# Substitutions in an antibody Fv against an ABM domain-containing protein

The target is an ABM domain-containing protein from Flavobacteriia: MFVRIVKMSFQPEKIEEFLNNFNSKKEFIRNSPGCRLLELYRDKTNPDIFFTYSYWDTEQDLENYRSSDLFKGVWAQTKALFNAKPLAWSVDKVDSLK

The starting Fv, with heavy (HC) and light (LC) chains each numbered sequentially, is: VH: EVQLQQSGAEIVRSGASVKLSCAASGFTLGNYAAHWVKQRPEQGLEWIGWIFPAFGLTAYAPKFQGKATMTADTSSNTAYLQLSRLTSEDTAVYFCNGRSYLEGGGVLDYWGQGTTLTVSS VL: DVLMTQTPLSLPVSLGDQASISCRSSQSLLNSDGENYLEWYLQKPGQSPKLLIYKASNRFSGVPDRFSGSGSGTDFTLKISRVEAEDLGVYYCFQRLHTNRTFGGGTKLEIK

Predicted complex (target, then binder):
Amino acid sequence: MFVRIVKMSFQPEKIEEFLNNFNSKKEFIRNSPGCRLLELYRDKTNPDIFFTYSYWDTEQDLENYRSSDLFKGVWAQTKALFNAKPLAWSVDKVDSLK
Amino acid sequence: EVQLQQSGAEIVRSGASVKLSCAASGFTLGNYAAHWVKQRPEQGLEWIGWIFPAFGLTAYAPKFQGKATMTADTSSNTAYLQLSRLTSEDTAVYFCNGRSYLEGGGVLDYWGQGTTLTVSS
Amino acid sequence: DVLMTQTPLSLPVSLGDQASISCRSSQSLLNSDGENYLEWYLQKPGQSPKLLIYKASNRFSGVPDRFSGSGSGTDFTLKISRVEAEDLGVYYCFQRLHTNRTFGGGTKLEIK
């Protein structure tokens, strides 16, 4: 299991549309094979910046999702709303405290 | 059968506050952005802002910063507009508007019937 | 703020006439996705606004095909090919591209 982090920065006027698109797709994304968690974060300082934080069983599961019609549709809608190039990381959980 | 039902007409004294409501039926308001629009007597339309109830996120027109506060209660499927320090300039009809975006590029767009606010001196 | 200027302010017509309403914005409404974020609304007396056109040229569900929108950037037009009695009222353009959304001042379509 590893973590996928995506940083997105939106045109301020497009945040409403982004939220609508994410809200309509979030359960389908969460239910993708190998997905164990999906969270959306907003930067506390810059309200244009959002992050998704997701758990995936394997890198192949993430790649299967990223090759799916679901992802292609979600990404096509979402990237038109950016004001800067998105960044993404696939990371191992090194430590976790409750 | 989709409907946005707004609260009844209000007469309120200058300097007071008022809270207007917009209740959704036939759809889940949390899946929509709720917009508020002001129309003074015999004048055009003015956009106040939006709230996205599922996430509690808002945006306001600069003119309404500090005047208007938008909230929502997803459990009652209702959006609210609070107006503070009322003046005669706040006498208007206030509309709520539910907006959602479809995958194919289309939109969903629903309007409440409007609430008349009268500010008396 | 984006200023939206509608012309004419009043448009007297006879039933069956073609009507044309202009909206000019002080800033471009063309987004990087190639779409213009301009909408047209009709408000009848005592009623809430009703969406007619979104993204400059797309008819909203249930809107008759006698309504058509056109234009790009800063100049937009709403046309009604044959005016009917139910088309009378005030038409507003509305921009949704910029953070502070703004309406035009309105155009009253009325009988001569």

All structures and outcomes here are computed predictions; none is measured.

## LC D33N

The LC D33N mutant is predicted to associate with the target about as readily as the starting design, which remains the baseline. Neither aspartate nor its neutral counterpart, asparagine, makes a lasting contact from this CDR-L1 position. Elsewhere, the backbone hydrogen bond from HC N31 to target N20 disappears at no evident cost.

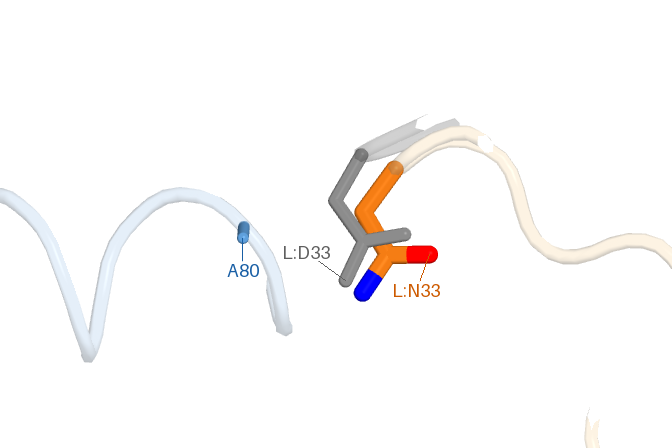
LC D33N is shown with target A80, with the old side chain gray, the new one orange and the target residue blue. Here and below, any dashes link polar atoms that lie close in one sampled model; the text follows the consensus of the predictions, so the two can differ.

## HC L57F

One would expect HC L57F to bind more weakly than the baseline. In CDR-H2, leucine rests against target L19 and F50, whereas the mutant cannot be placed reliably. Phenylalanine is also hydrophobic, so the difficulty may be its larger, rigid ring. Leucine stays.

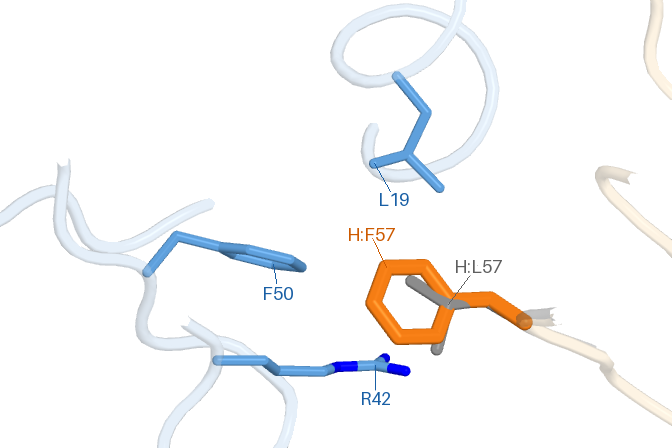
HC L57F is shown with target L19, R42 and F50.

## HC G30R + HC N31Y

With HC G30R + HC N31Y, predicted affinity falls far below the baseline. In CDR-H1, HC G30 only grazes target N23, while HC N31 hydrogen-bonds to that residue and, through its backbone, to target N20. The mutant has no dependable binding geometry. Added bulk may crowd the loop, but neither substitution can be blamed individually, and both are dropped.

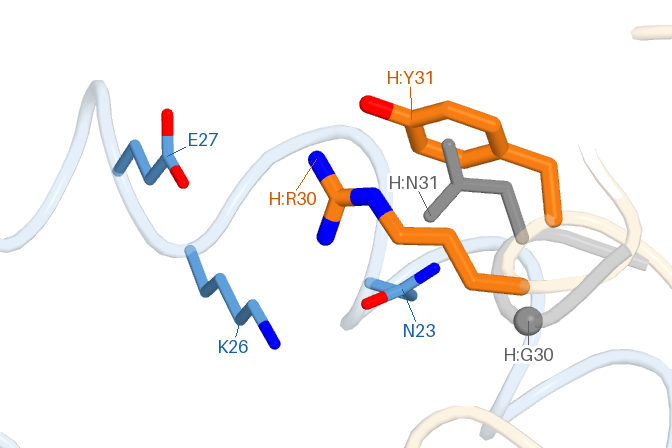
HC G30R + HC N31Y is shown with target N23, K26 and E27.

## LC R101K

Judged against the baseline, the modelled hold of LC R101K is far looser. This CDR-L3 arginine forms a salt bridge with target E16 and a hydrogen bond to the backbone of target E13. Lysine preserves the charge, yet yields no well-defined complex. Arginine is kept; its broad guanidinium group probably spans these partners better than an amino group can.

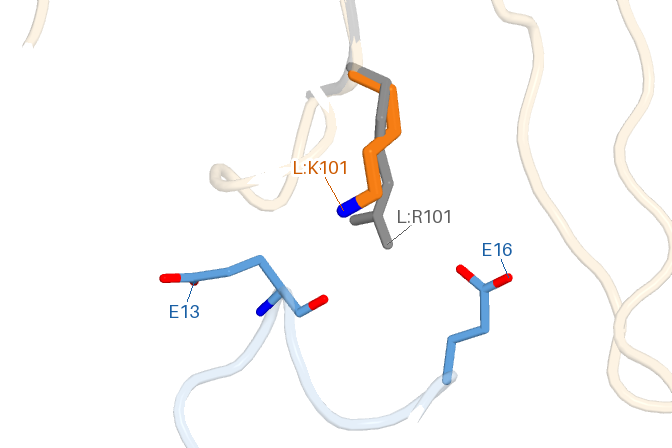
LC R101K is superimposed on the baseline pose beside target E13 and E16.

## HC G30T + HC Y101R

The HC G30T + HC Y101R mutant is predicted to associate far less readily than the baseline. HC G30 has little contact to lose, but HC Y101 in CDR-H3 lies against target E16, E17 and N20, with a backbone hydrogen bond to the last. The mutant's contacts are uncertain. Arginine may be a poor replacement for the ring despite the nearby acids, or threonine may strain a loop suited to glycine. Neither is retained.

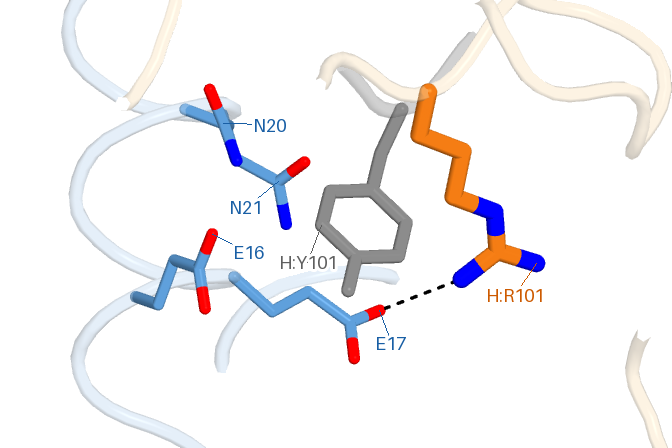
HC Y101R is shown with target E16, E17, N20 and N21.

## LC R101T

One would expect LC R101T to bind much more weakly than the baseline. Short, neutral threonine cannot reproduce the salt bridge to target E16 and is unlikely to reach the backbone of target E13. No convincing pose emerges, and arginine stays. Together with the lysine result, this suggests that the position needs arginine's particular shape and reach.

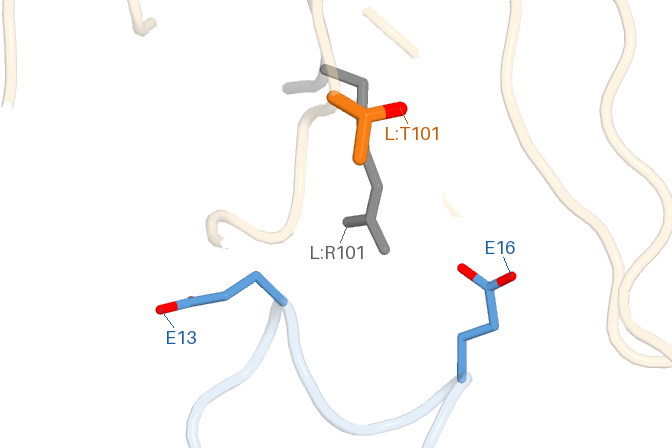
LC R101T is overlaid on the baseline pose beside target E13 and E16.

## HC N31G + HC R99L

For HC N31G + HC R99L, computed affinity is greatly diminished relative to the baseline. Glycine removes the side chain at a position that hydrogen-bonds to target N23, while leucine removes a CDR-H3 positive charge at the fringe of target E16. The mutant's placement is unresolved, and either change could be responsible. Both are discarded.

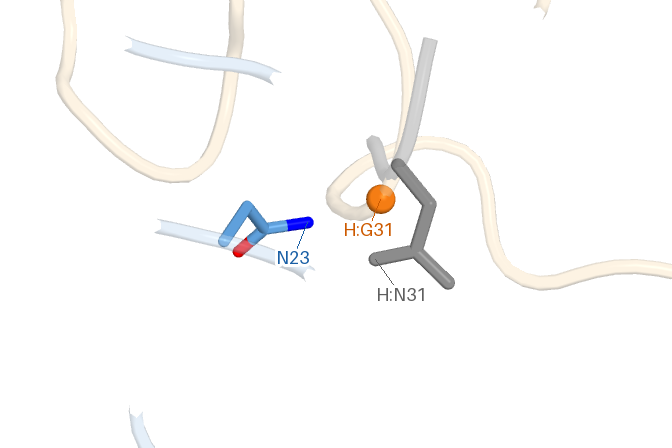
HC N31G is shown with target N23.

## HC R99E

The predicted hold of HC R99E is looser than that of the baseline. Arginine only brushes target E16, yet with glutamate the complex is poorly defined. Reversing the charge near an acidic residue plausibly introduces repulsion, which needs no close contact. Arginine remains.

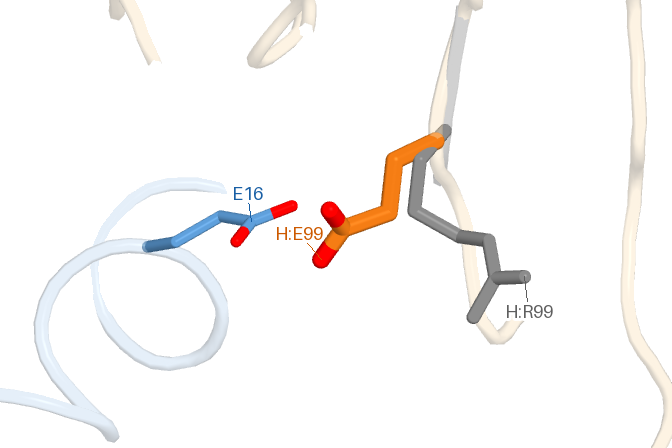
HC R99E is superimposed on the baseline pose beside target E16.

## LC T99S

The LC T99S mutant is expected to associate less readily than the baseline. This CDR-L3 threonine skims target P12 and E13; with serine, which lacks its methyl group, no reliable arrangement is found. Such marginal contacts do not explain the loss. Threonine is kept.

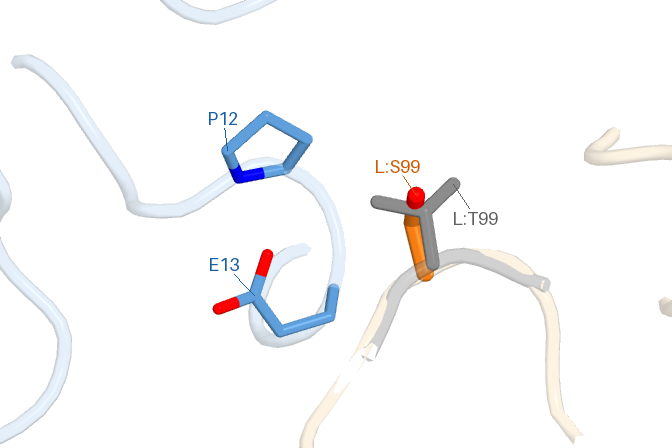
LC T99S is overlaid on the baseline pose beside target P12 and E13.

## HC F52D

One would expect far weaker binding from HC F52D than from the baseline. The CDR-H2 phenylalanine covers L19, N20 and N23 on a target helix, and the mutant has no clear docking position. Aspartate probably sacrifices this packing while adding a charge that is costly to bury. The substitution is rejected.

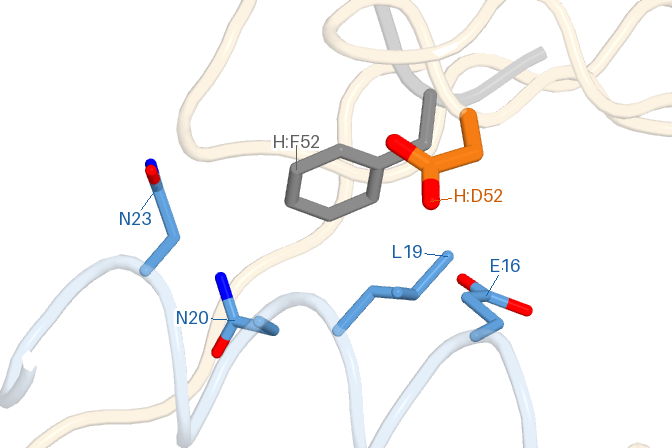
HC F52D is superimposed on the baseline pose beside target E16, L19, N20 and N23.

## HC L57I

With HC L57I, predicted affinity improves over the baseline. Isoleucine sits against target L19 and F50, just as leucine does, so the contact partners alone do not explain the gain. Branching closer to the backbone may fit this hydrophobic patch better without the bulk of phenylalanine. This mutant becomes the baseline.

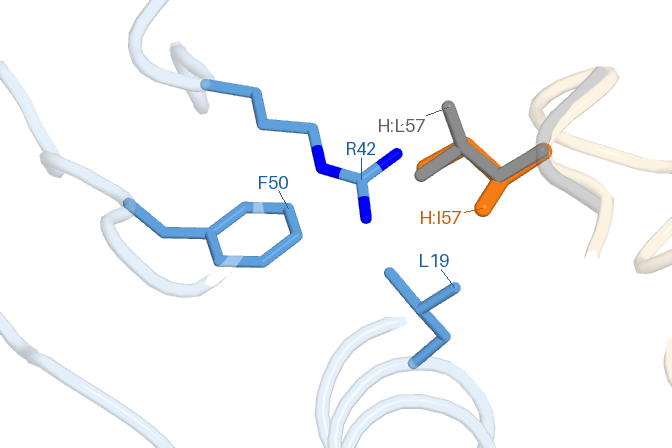
HC L57I is shown with target L19, R42 and F50.

## LC T99N

Judged against the new baseline, the modelled hold of LC T99N is neither appreciably firmer nor looser. Threonine here grazes target P12, and asparagine makes similarly faint contact with target P12 and E13. This peripheral site thus accepts one polar alternative, although serine fares worse in the earlier background. Threonine stays.

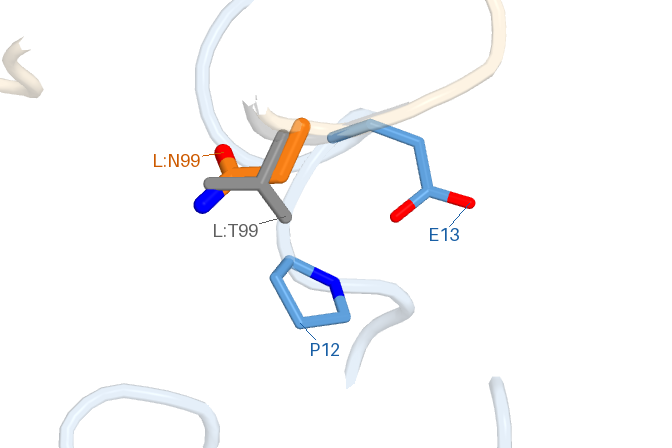
LC T99N is shown with target P12 and E13.

## HC I57R

The HC I57R mutant is predicted to associate far less readily than the baseline. Isoleucine's packing against target L19 and F50 gives way to an uncertain pose. A long, charged side chain probably suits this nonpolar patch poorly, and target R42 may repel it. Isoleucine is retained, and the results at this position all point to a medium-sized aliphatic residue.

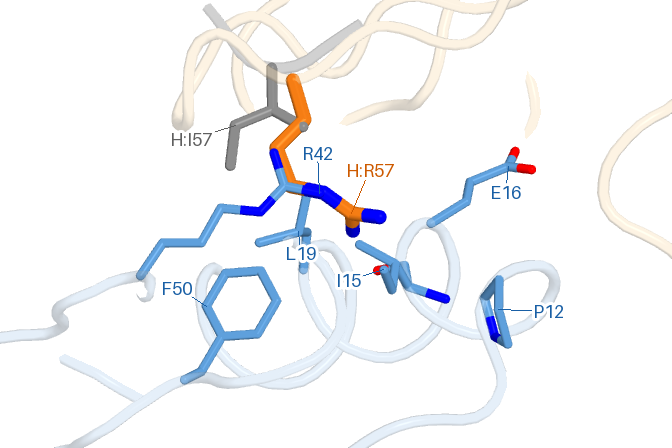
HC I57R is overlaid on the baseline pose among target residues including L19, R42 and F50.

## LC L97F

One would expect LC L97F to bind more tightly than the baseline. In CDR-L3, leucine lies against target E13, whereas phenylalanine makes only glancing contact with it, so the contacts do not account for the improvement. The ring might instead help organize neighboring binder loops. LC L97F joins HC L57I in the baseline.

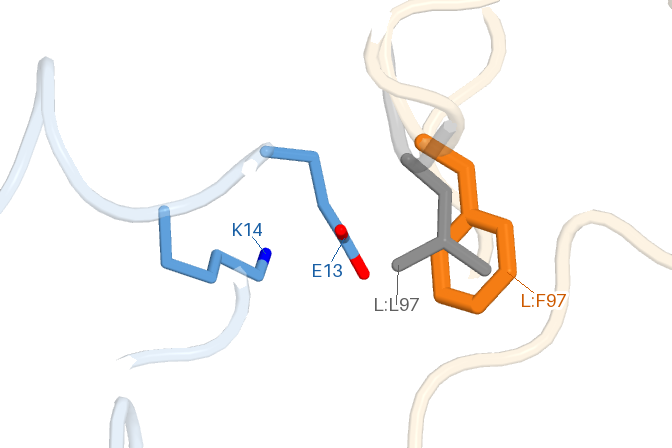
LC L97F is shown with target E13 and K14.

## HC S100Y + LC S32K

For HC S100Y + LC S32K, computed affinity rises above the baseline. In CDR-H3, tyrosine hydrogen-bonds to target N20 as serine does, and its larger side chain also rests against that residue. In CDR-L1, lysine lies against target Q11, which serine hardly reaches.

The surrounding contacts shift too. LC N31 gains a hydrogen bond to target E13, and LC D33 gains a hydrogen bond to target Q11 and a salt bridge with target K14. Meanwhile, target N20 loses its hydrogen bond with the HC N31 backbone and its packing with HC Y101, and target K14 loses its hydrogen bond with LC Y37. Closer engagement of CDR-L1 may outweigh these losses, but neither substitution can be credited alone. Both are carried forward.

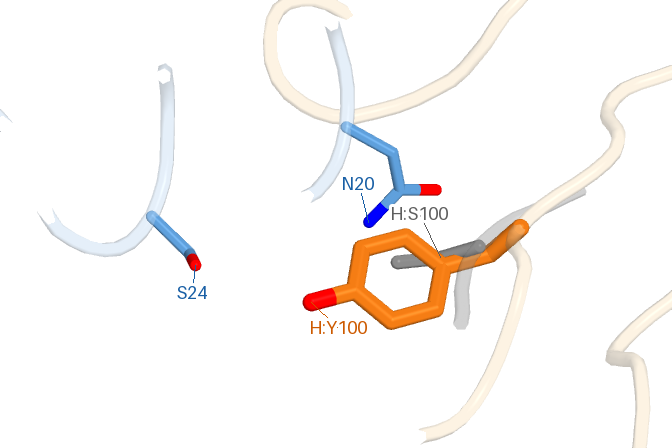
HC S100Y is shown with target N20 and S24.

## HC L57I + HC S100Y + LC S32K + LC L97F

The best design overall combines these substitutions. Its interface is modelled with confidence, and it is predicted to bind far better than the starting Fv.

Its sequence is: VH: EVQLQQSGAEIVRSGASVKLSCAASGFTLGNYAAHWVKQRPEQGLEWIGWIFPAFGITAYAPKFQGKATMTADTSSNTAYLQLSRLTSEDTAVYFCNGRYYLEGGGVLDYWGQGTTLTVSS VL: DVLMTQTPLSLPVSLGDQASISCRSSQSLLNKDGENYLEWYLQKPGQSPKLLIYKASNRFSGVPDRFSGSGSGTDFTLKISRVEAEDLGVYYCFQRFHTNRTFGGGTKLEIK

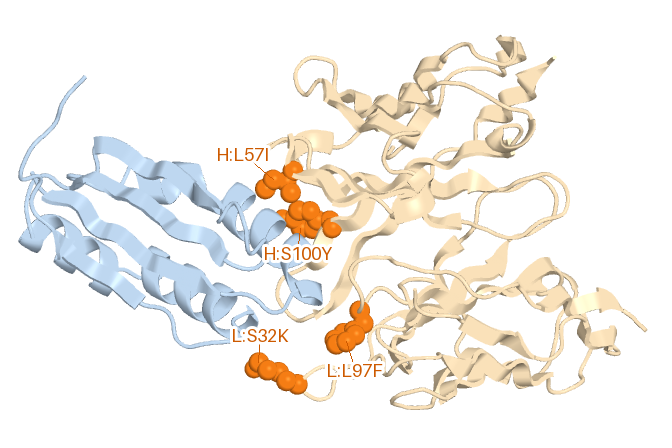
The whole final complex is shown with the target pale blue, the binder pale orange and the side chains that differ from the start as orange spheres.

## What the target wants from a binder

The predictions favor positive charge and hydrogen bonding around target E16, supplied by salt bridges from LC R96 and LC R101 and a hydrogen bond from HC H35. Arginine is preferred at LC 101, even over lysine, and an acid at HC 99 is best avoided.

Around target L19, they favor hydrophobic packing from the rings of HC W50, HC F52 and HC F55, with a compact aliphatic residue at HC 57. Isoleucine does best of those tried there. Phenylalanine or arginine at that position is disfavored, as is aspartate at HC 52.

Along the polar part of the helix, the favored design sets HC Y100 and HC Y101 against target E16, E17 and N20, and hydrogen-bonds HC N31 to target N23. Near target Q11, E13 and K14, it uses polar and charged CDR-L1 residues, including LC D33 and LC E35 in salt bridges with target K14, while LC Y37 and LC F97 rest against target E13. Keeping HC G30, HC N31 and HC Y101 is prudent, although the evidence against replacing them comes only from paired substitutions.